Designing a minibinder against a MoaD/ThiS family protein

Our target is a MoaD/ThiS family protein from Thermoprotei, or possibly one domain of it. The site we are looking at is a largely hydrophobic patch of strands and loops, bordered by acidic side chains and running into the C-terminal tail.

Here is the target: MKVRVKLIRERKDVELEFKGKAKVKDLIHKLGYTVEDVVVLKNGEPLVEDEVLEENAEYVVMPVASGG

And here is the starting design, a helical minibinder of 80 residues: SKFKYMKLFARVIYKYSERIGFLSPEDKEFLEDLLSALEDEVEDLEEVKEIFKEIYNAGKGYLEENEREIASAILTRIMQ

Predicted starting complex, target first:
């Protein structure tokens, strides 16, 4: 399974690959974040951590915390 | 379920408020209790929705535009 991820703060796009079914929390952890660090969106809609990722879908990752 | 969106909203608002300090001690305690709760422990989801609307409206003037967009999008999912 492959998905595309737009990292808004870093202004870059990455492609992530998972072995089979994966969830939003798996995407978050693969990027090195915890579920508390970010909000993941699909088509402008926020997703909870248990949502199942869709093959070839695009996700946007936005940090929750502002720089201090 | 809407409970998970409520936990997401609480987490986000709590984080924003740490920088700005717009939450009352009572609202902070409410959000902390919600974040620690199991899904079936929340008795009145409609009351929680109203509290969230009040917290958002009280805090929105202190939030940056991207923070308001995130919080309002989650709140919209809760209210559907």
């Amino acid at each position: 399974m492959k998905v595309r991820v737009k990292l808004i703060r870093e202004r870059k796009d990455v492609e992530l690959e998972f072995k089979g079914k994966a969830k939003v929390k798996d995407l978050i952890h693969k990027l090195g974040y915890t579920v508390e660090d970010v909000v993941v969106l699909k088509n402008g809609e926020p997703l909870v951590e248990d949502e199942v990722l869709e093959e070839n879908a695009e996700y946007v990752v936005m940090p929750v915390a502002s720089g201090g | 379920s809407k409970f998970k969106y409520m936990k997401l909203f609480a987490r986000v608002i709590y984080k924003y408020s740490e920088r700005i300090g717009f939450l009352s001690p009572e609202d902070k305690e409410f959000l902390e209790d919600l974040l620690s709760a199991l899904e079936d422990e929340v008795e009145d989801l409609e009351e929680v929705k109203e509290i969230f609307k009040e917290i958002y409206n009280a805090g929105k003037g202190y939030l940056e535009e991207n923070e308001r967009e995130i919080a309002s999008a989650i709140l919209t999912r809760i209210m559907q």

Every structure and binding outcome here is a computational estimate, and none has been measured.

At the outset, the binder's helix 1 lies against the target's Glu36, Leu47, Val48 and Val64, while helix 4 covers Val39, Pro46 and Met62 and reaches Glu45 and Ser66. A script chooses the mutations, always in the binder, and each mutant is built from the running best and compared with it.

1. We begin with arginine 19 to glutamine and isoleucine 74 to valine. The modelled interaction gets much weaker, so we keep the starting design. Arg19, on helix 1, only grazes the target's Ser66, while Ile74, on helix 4, rests on its Pro46. The mutant cannot be placed reliably. Shortening that hydrophobic contact may be the cost, but we cannot separate the two mutations.

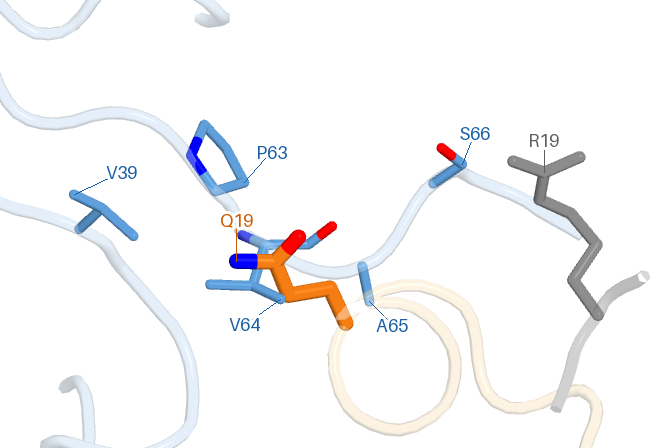
Arginine 19 to glutamine, overlaid on the earlier pose, with the old side chain gray, the new one orange, and target residues including Val64 and Ser66 blue. In every panel, a dashed line is a polar contact in that particular model; the text counts only contacts that most of the models share.

2. Phenylalanine 52 to leucine comes with isoleucine 70 to leucine. The modelled interaction gets stronger, and this becomes the running best. Position 52, on helix 3, has no lasting contact with the target. On helix 4, Ile70 touches the target's Val39 and Met62, whereas Leu70 keeps only Val39. The binder's Arg77 gains a hydrogen bond to the Pro46 backbone, so perhaps the helix settles differently.

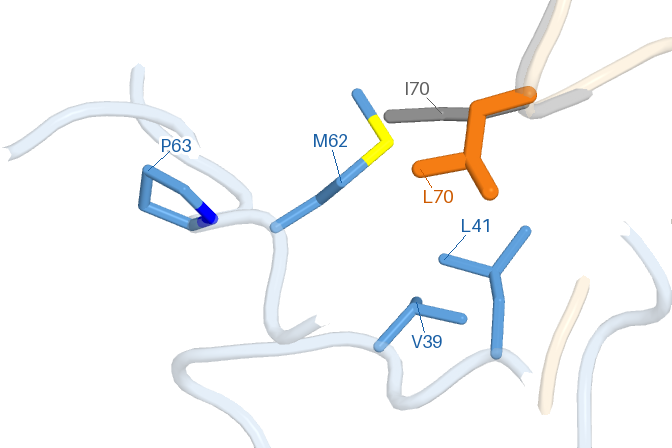
Isoleucine 70 to leucine, with the target's Val39, Leu41, Met62 and Pro63.

3. Now take leucine 8 to histidine, arginine 19 to lysine and alanine 73 to leucine. The modelled interaction weakens sharply, and we discard them. Beforehand, Leu8 brushes the target's Val39, Pro46 and Leu47, Arg19 meets Ser66, and Ala73 sits against Pro46. Afterwards, no dependable binding position emerges. A polar histidine may suit that greasy surface poorly, or the new leucine may crowd the proline.

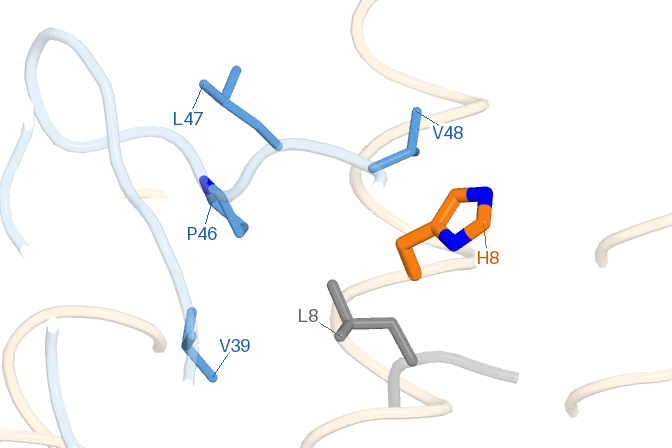
Leucine 8 to histidine, with the target's Val39, Pro46, Leu47 and Val48.

4. With leucine 38 to arginine and arginine 77 to lysine, the modelled interaction strengthens, and both carry forward. Position 38 lies in a loop without steady target contact. Lys77 gives up arginine's backbone hydrogen bond, but still pairs with the target's Glu45 and leans on Pro46. Elsewhere, the binder's Lys15 gains a salt bridge to the target's Asp37, which may contribute.

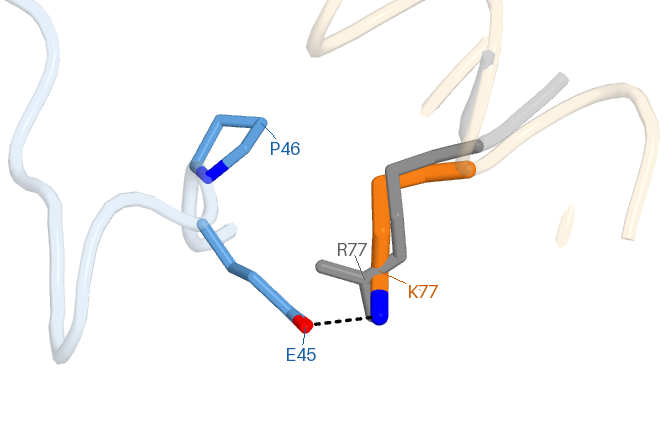
Arginine 77 to lysine, beside the target's Glu45 and Pro46.

5. Next come tyrosine 16 to glutamine, leucine 70 to alanine and lysine 77 to arginine. The modelled interaction gets stronger, giving a new running best. Gln16, on helix 1, keeps tyrosine's contact with the target's Val64 and adds a hydrogen bond to its backbone, a natural job for an amide. Ala70 only skims the hydrophobic patch, and Arg77 keeps lysine's partners. The binder's Glu64 and Glu67 gain hydrogen bonds to the target's Ser66. This closer hold on the tail plausibly outweighs the losses, which include the salt bridges from the binder's Lys4 and Lys15.

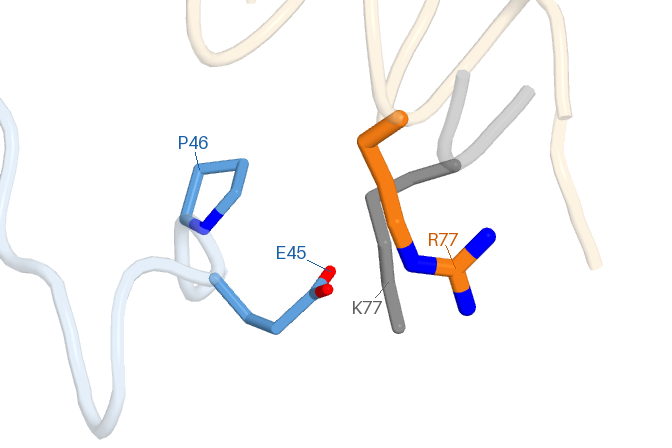
Lysine 77 to arginine, beside the target's Glu45 and Pro46.

6. Tyrosine 5 to leucine and leucine 8 to alanine make the modelled interaction far weaker, and neither stays. In the running best, Tyr5 lies on the target's Val48 and hydrogen-bonds to Glu51, with Leu8 lightly touching Leu47 and Val48. The mutant has no trustworthy pose, possibly because the smaller side chains leave this end of helix 1 underpacked.

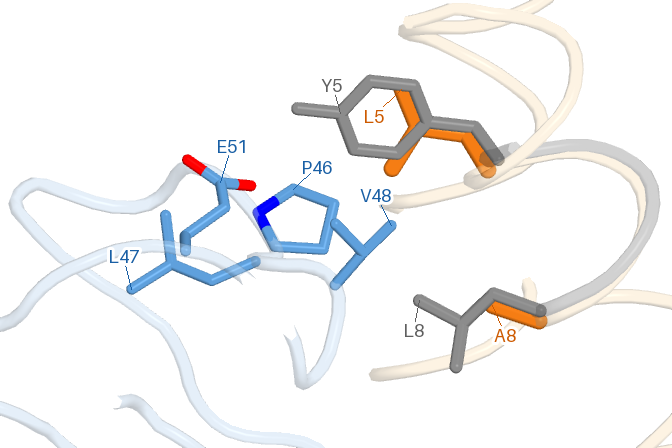
Tyrosine 5 to leucine and leucine 8 to alanine, overlaid on the earlier pose by the target's Leu47, Val48 and Glu51.

7. We try arginine 11 to asparagine, lysine 15 to tyrosine and glutamate 67 to tryptophan. The modelled interaction is much weaker, so the running best stands. Asn11 bonds to the backbone of the target's Glu36 but lacks arginine's salt bridge to Glu49, while Tyr15 stays on Val64. Trp67 leaves Ala65 and Ser66 for the hydrophobic surface around Val39 and Met62, and the binder shifts. The added packing apparently fails to repay the lost polar contacts.

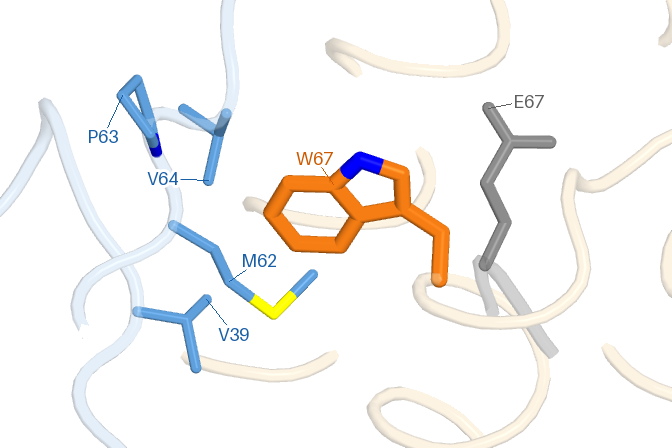
Glutamate 67 to tryptophan, with the old binder overlaid on the new pose by the target's Val39, Met62, Pro63 and Val64.

8. Isoleucine 74 to aspartate is paired with arginine 77 to leucine. The modelled interaction weakens greatly, and we drop both. Ile74 ordinarily covers the target's Val39 and Pro46, and Arg77 pairs with Glu45. The mutant's placement is uncertain, but chemistry suggests two problems: a charge facing a hydrophobic surface, and an acidic target residue deprived of its partner.

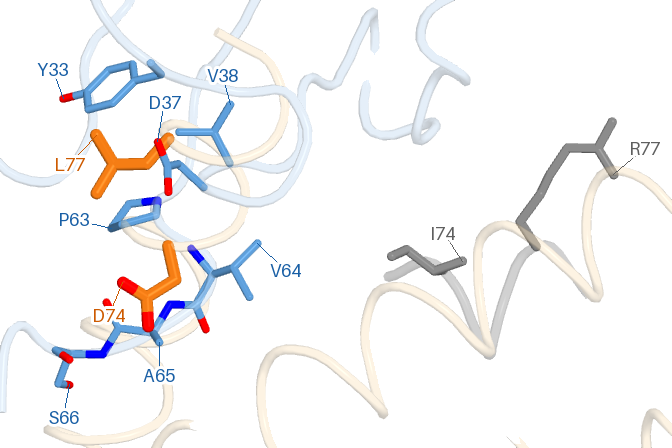
Isoleucine 74 to aspartate and arginine 77 to leucine, overlaid on the earlier pose, with target residues including Asp37, Val38 and Val64.

9. Here we have aspartate 33 to glutamate, glycine 59 to isoleucine and arginine 77 to lysine. The modelled interaction grows stronger, and all three are kept. Positions 33 and 59, on helices 2 and 3, make no persistent target contact, and Lys77 retains the target's Glu45 and Pro46. The binder's Lys15 picks up Glu36 and Asp37, while Tyr5 loses its bond to Glu51. Replacing glycine might steady a helix, but the contacts don't identify a cause.

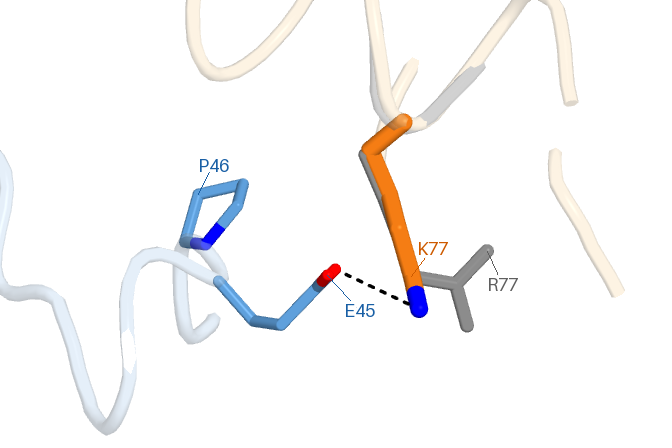
Arginine 77 to lysine, with the target's Glu45 and Pro46.

10. Consider arginine 11 to aspartate, glutamate 69 to arginine and alanine 73 to glutamate. They leave the modelled interaction far weaker and are set aside. Arg11 normally bridges to the target's Glu49 and lies along Val35 and Glu36, while the other two positions hardly reach the target. No convincing complex is predicted. Putting aspartate beside those acidic residues is a likely source of repulsion.

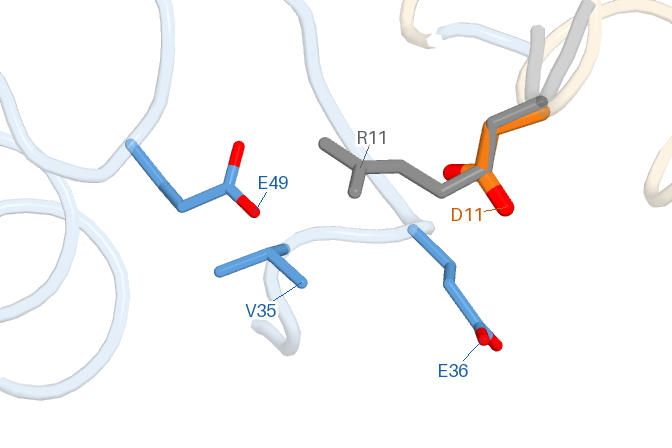
Arginine 11 to aspartate, overlaid on the earlier pose by the target's Val35, Glu36 and Glu49.

11. This mutant combines arginine 11 to leucine, arginine 19 to phenylalanine and alanine 73 to arginine. Its modelled interaction is much weaker, and we pass it over. Leu11 still touches the target's Glu36 but cannot pair with Glu49. Phe19 trades Ser66 for the tail's Gly67 and Gly68, and Arg73 bonds to the target's Gly44 backbone. The binder's Lys15 also loses Asp37, so lost charge pairing may outweigh the new contacts.

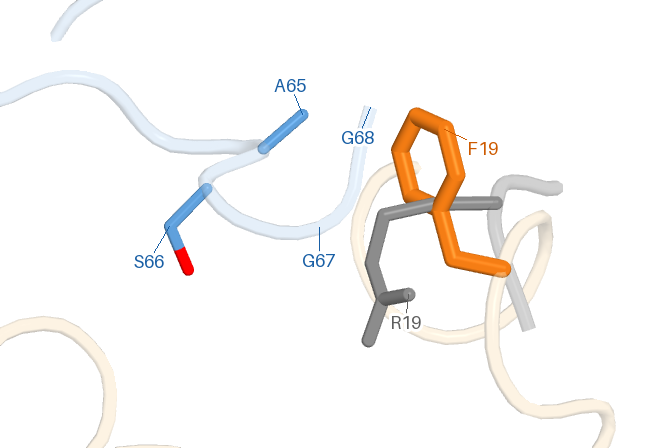
Arginine 19 to phenylalanine, with the target's Ala65, Ser66, Gly67 and Gly68.

12. With valine 12 to threonine and lysine 77 to tyrosine, the modelled interaction gets stronger, and we have a new running best. Thr12, similar in shape to valine, stays on the target's Val64. Tyr77 lies against Glu45 and Pro46 without the salt bridge, so a positive charge there appears dispensable, and aromatic rings often sit well on proline. The binder's Tyr5 also gains contact with Pro46 and Leu47 and recovers its bond to Glu51.

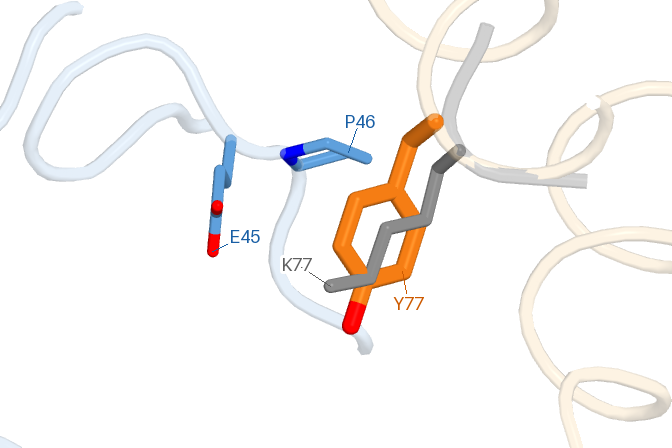
Lysine 77 to tyrosine, beside the target's Glu45 and Pro46.

13. We turn to arginine 11 to glutamate, glutamine 16 to asparagine and glutamate 69 to glutamine. The modelled interaction becomes far weaker, and none is retained. The mutant has no reliable pose, so we reason from the old one. Glu11 would face the target's Glu36 and Glu49 with a like charge, and the shorter Asn16 might miss the Val64 backbone. The original Glu69 merely brushes the target's Met62.

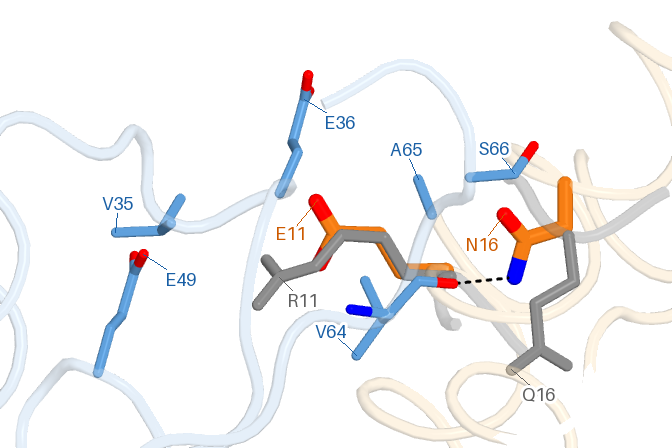
Arginine 11 to glutamate and glutamine 16 to asparagine, with target residues including Glu36, Glu49 and Val64.

14. Threonine 12 to phenylalanine and alanine 73 to arginine weaken the modelled interaction considerably, so the running best holds. Phe12 adds the target's Val39 to its Val64 contact, and Arg73 touches Leu41 as alanine does. However, the binder's Arg11 lets go of Val35, and its Lys15 leaves Val64. The extra bulk may be disturbing how helix 1 sits.

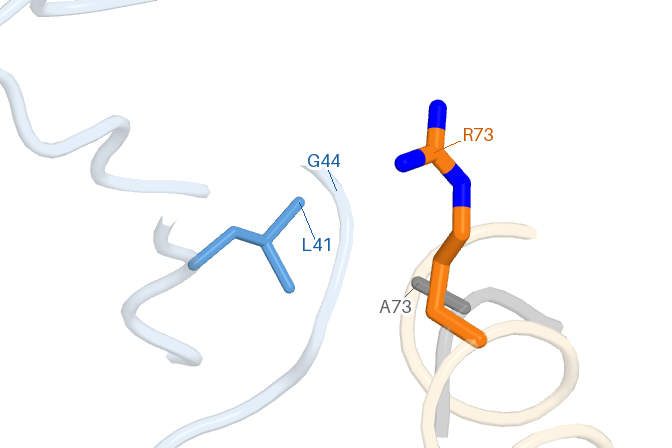
Alanine 73 to arginine, with the target's Leu41 and Gly44.

15. Next is lysine 4 to valine with alanine 70 to tyrosine. The modelled interaction gets much weaker, and both are dropped. In the running best, Lys4 lies against the target's Val48 and Ala70 against Met62. The mutant cannot be positioned with confidence. Tyrosine may be too large for that space, though valine's shorter reach could also matter.

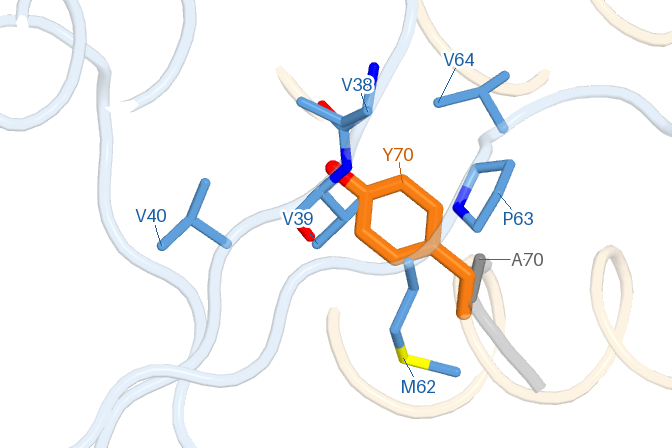
Alanine 70 to tyrosine, overlaid on the earlier pose by target residues including Val39, Met62 and Val64.

16. Take tyrosine 5 to phenylalanine and glutamine 16 to tyrosine. A far weaker modelled interaction rules this mutant out, and its pose is unresolved. Phe5 lacks the hydroxyl for bonding to the target's Glu51, and Tyr16 lacks the amide for the Val64 backbone. Earlier designs manage without one bond or the other, so these losses are only a partial explanation.

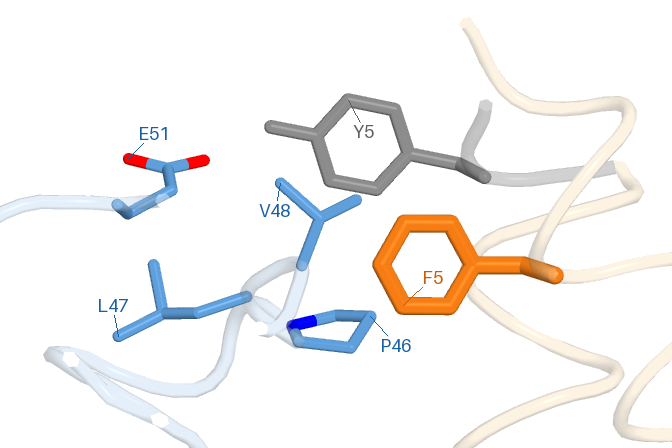
Tyrosine 5 to phenylalanine, with the target's Pro46, Leu47, Val48 and Glu51.

17. Now we combine arginine 11 to phenylalanine, glutamate 67 to proline and alanine 70 to methionine. The modelled interaction weakens steeply, and we keep none of them. The original residues engage the target's Glu49, Ser66 and Met62, respectively, and no clear arrangement replaces theirs. Phenylalanine removes a charge, proline may disturb the tail contact, and methionine adds bulk; any of these could be responsible.

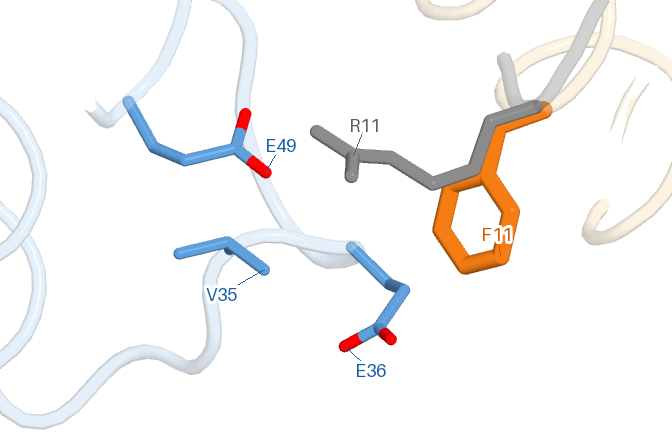
Arginine 11 to phenylalanine, overlaid on the earlier pose by the target's Val35, Glu36 and Glu49.

18. After tyrosine 5 to asparagine, arginine 11 to lysine and tyrosine 77 to histidine, the modelled interaction is much weaker, and the running best remains. Lys11 preserves the salt bridge to the target's Glu49 but loses Val35. His77 keeps Glu45 and Pro46 and adds a bond to the Gly44 backbone. Asn5 scarcely reaches Pro46, where tyrosine spreads across the loop, making the missing ring a reasonable suspect.

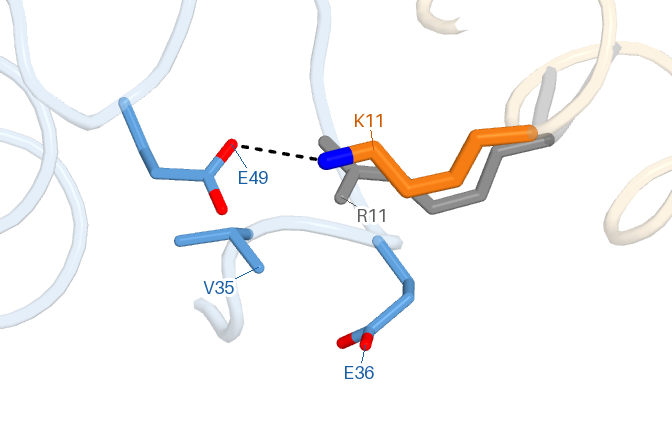
Arginine 11 to lysine, with the target's Val35, Glu36 and Glu49.

19. Glutamate 64 to serine and alanine 70 to leucine leave the modelled interaction about the same, and they are not adopted. The binder's loop position 64 still hydrogen-bonds to the target's Ser66, now through the target backbone. Leu70 reaches Val39 and Val64 as well as Met62, but other contacts rearrange, with the binder's Ala73 leaving Leu41. Gains and losses seem to cancel.

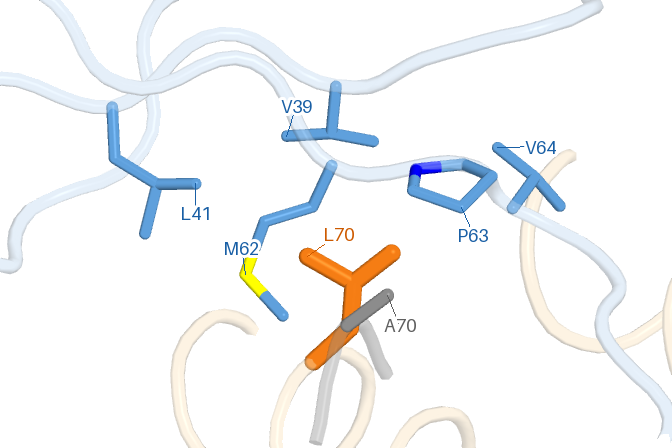
Alanine 70 to leucine, with target residues including Val39, Leu41, Met62 and Val64.

The best design overall is therefore mutant 12, with a confidently predicted interface and a modelled interaction far stronger than at the start. It differs from the starting design at Thr12, Gln16, Glu33, Arg38, Leu52, Ile59, Ala70 and Tyr77.

Here is its sequence: SKFKYMKLFARTIYKQSERIGFLSPEDKEFLEELLSAREDEVEDLEEVKEILKEIYNAIKGYLEENEREAASAILTYIMQ

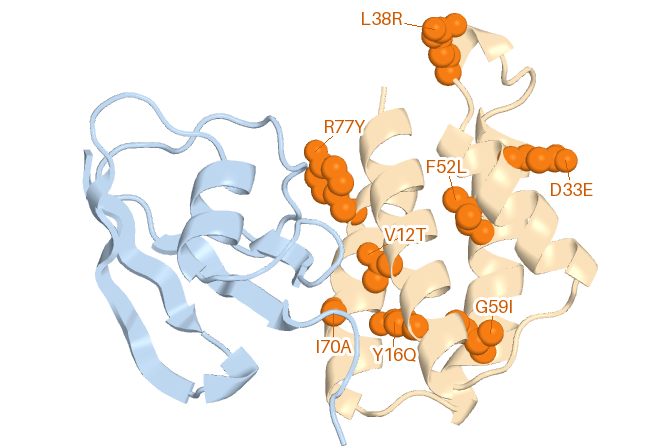
The final complex, with the target pale blue, the binder pale orange, and side chains that differ from the start as orange spheres.

So what does this target want? Every mutant carries several mutations, so the lessons for individual positions are inferences. On helix 1, the predictions favor tyrosine at position 5, covering the target's Pro46 to Val48, and positive side chains facing its acidic border: Arg11 for Glu49 and Lys15 for Asp37. Along the target's tail, they favor a compact residue at position 12 and hydrogen-bonding partners at 16, 64 and 67.

On helix 4, the predictions favor modest hydrophobic side chains: alanine or leucine at 70, alanine at 73 and isoleucine at 74. Position 77 accepts arginine, lysine or tyrosine against the target's Glu45 and Pro46, with tyrosine in the best design.

They argue against replacing Tyr5 or Arg11, putting acidic residues at 11, 73 or 74, and placing large rings at 12, 67 or 70. In these models, extra packing is a poor trade when it costs the polar contacts around the patch.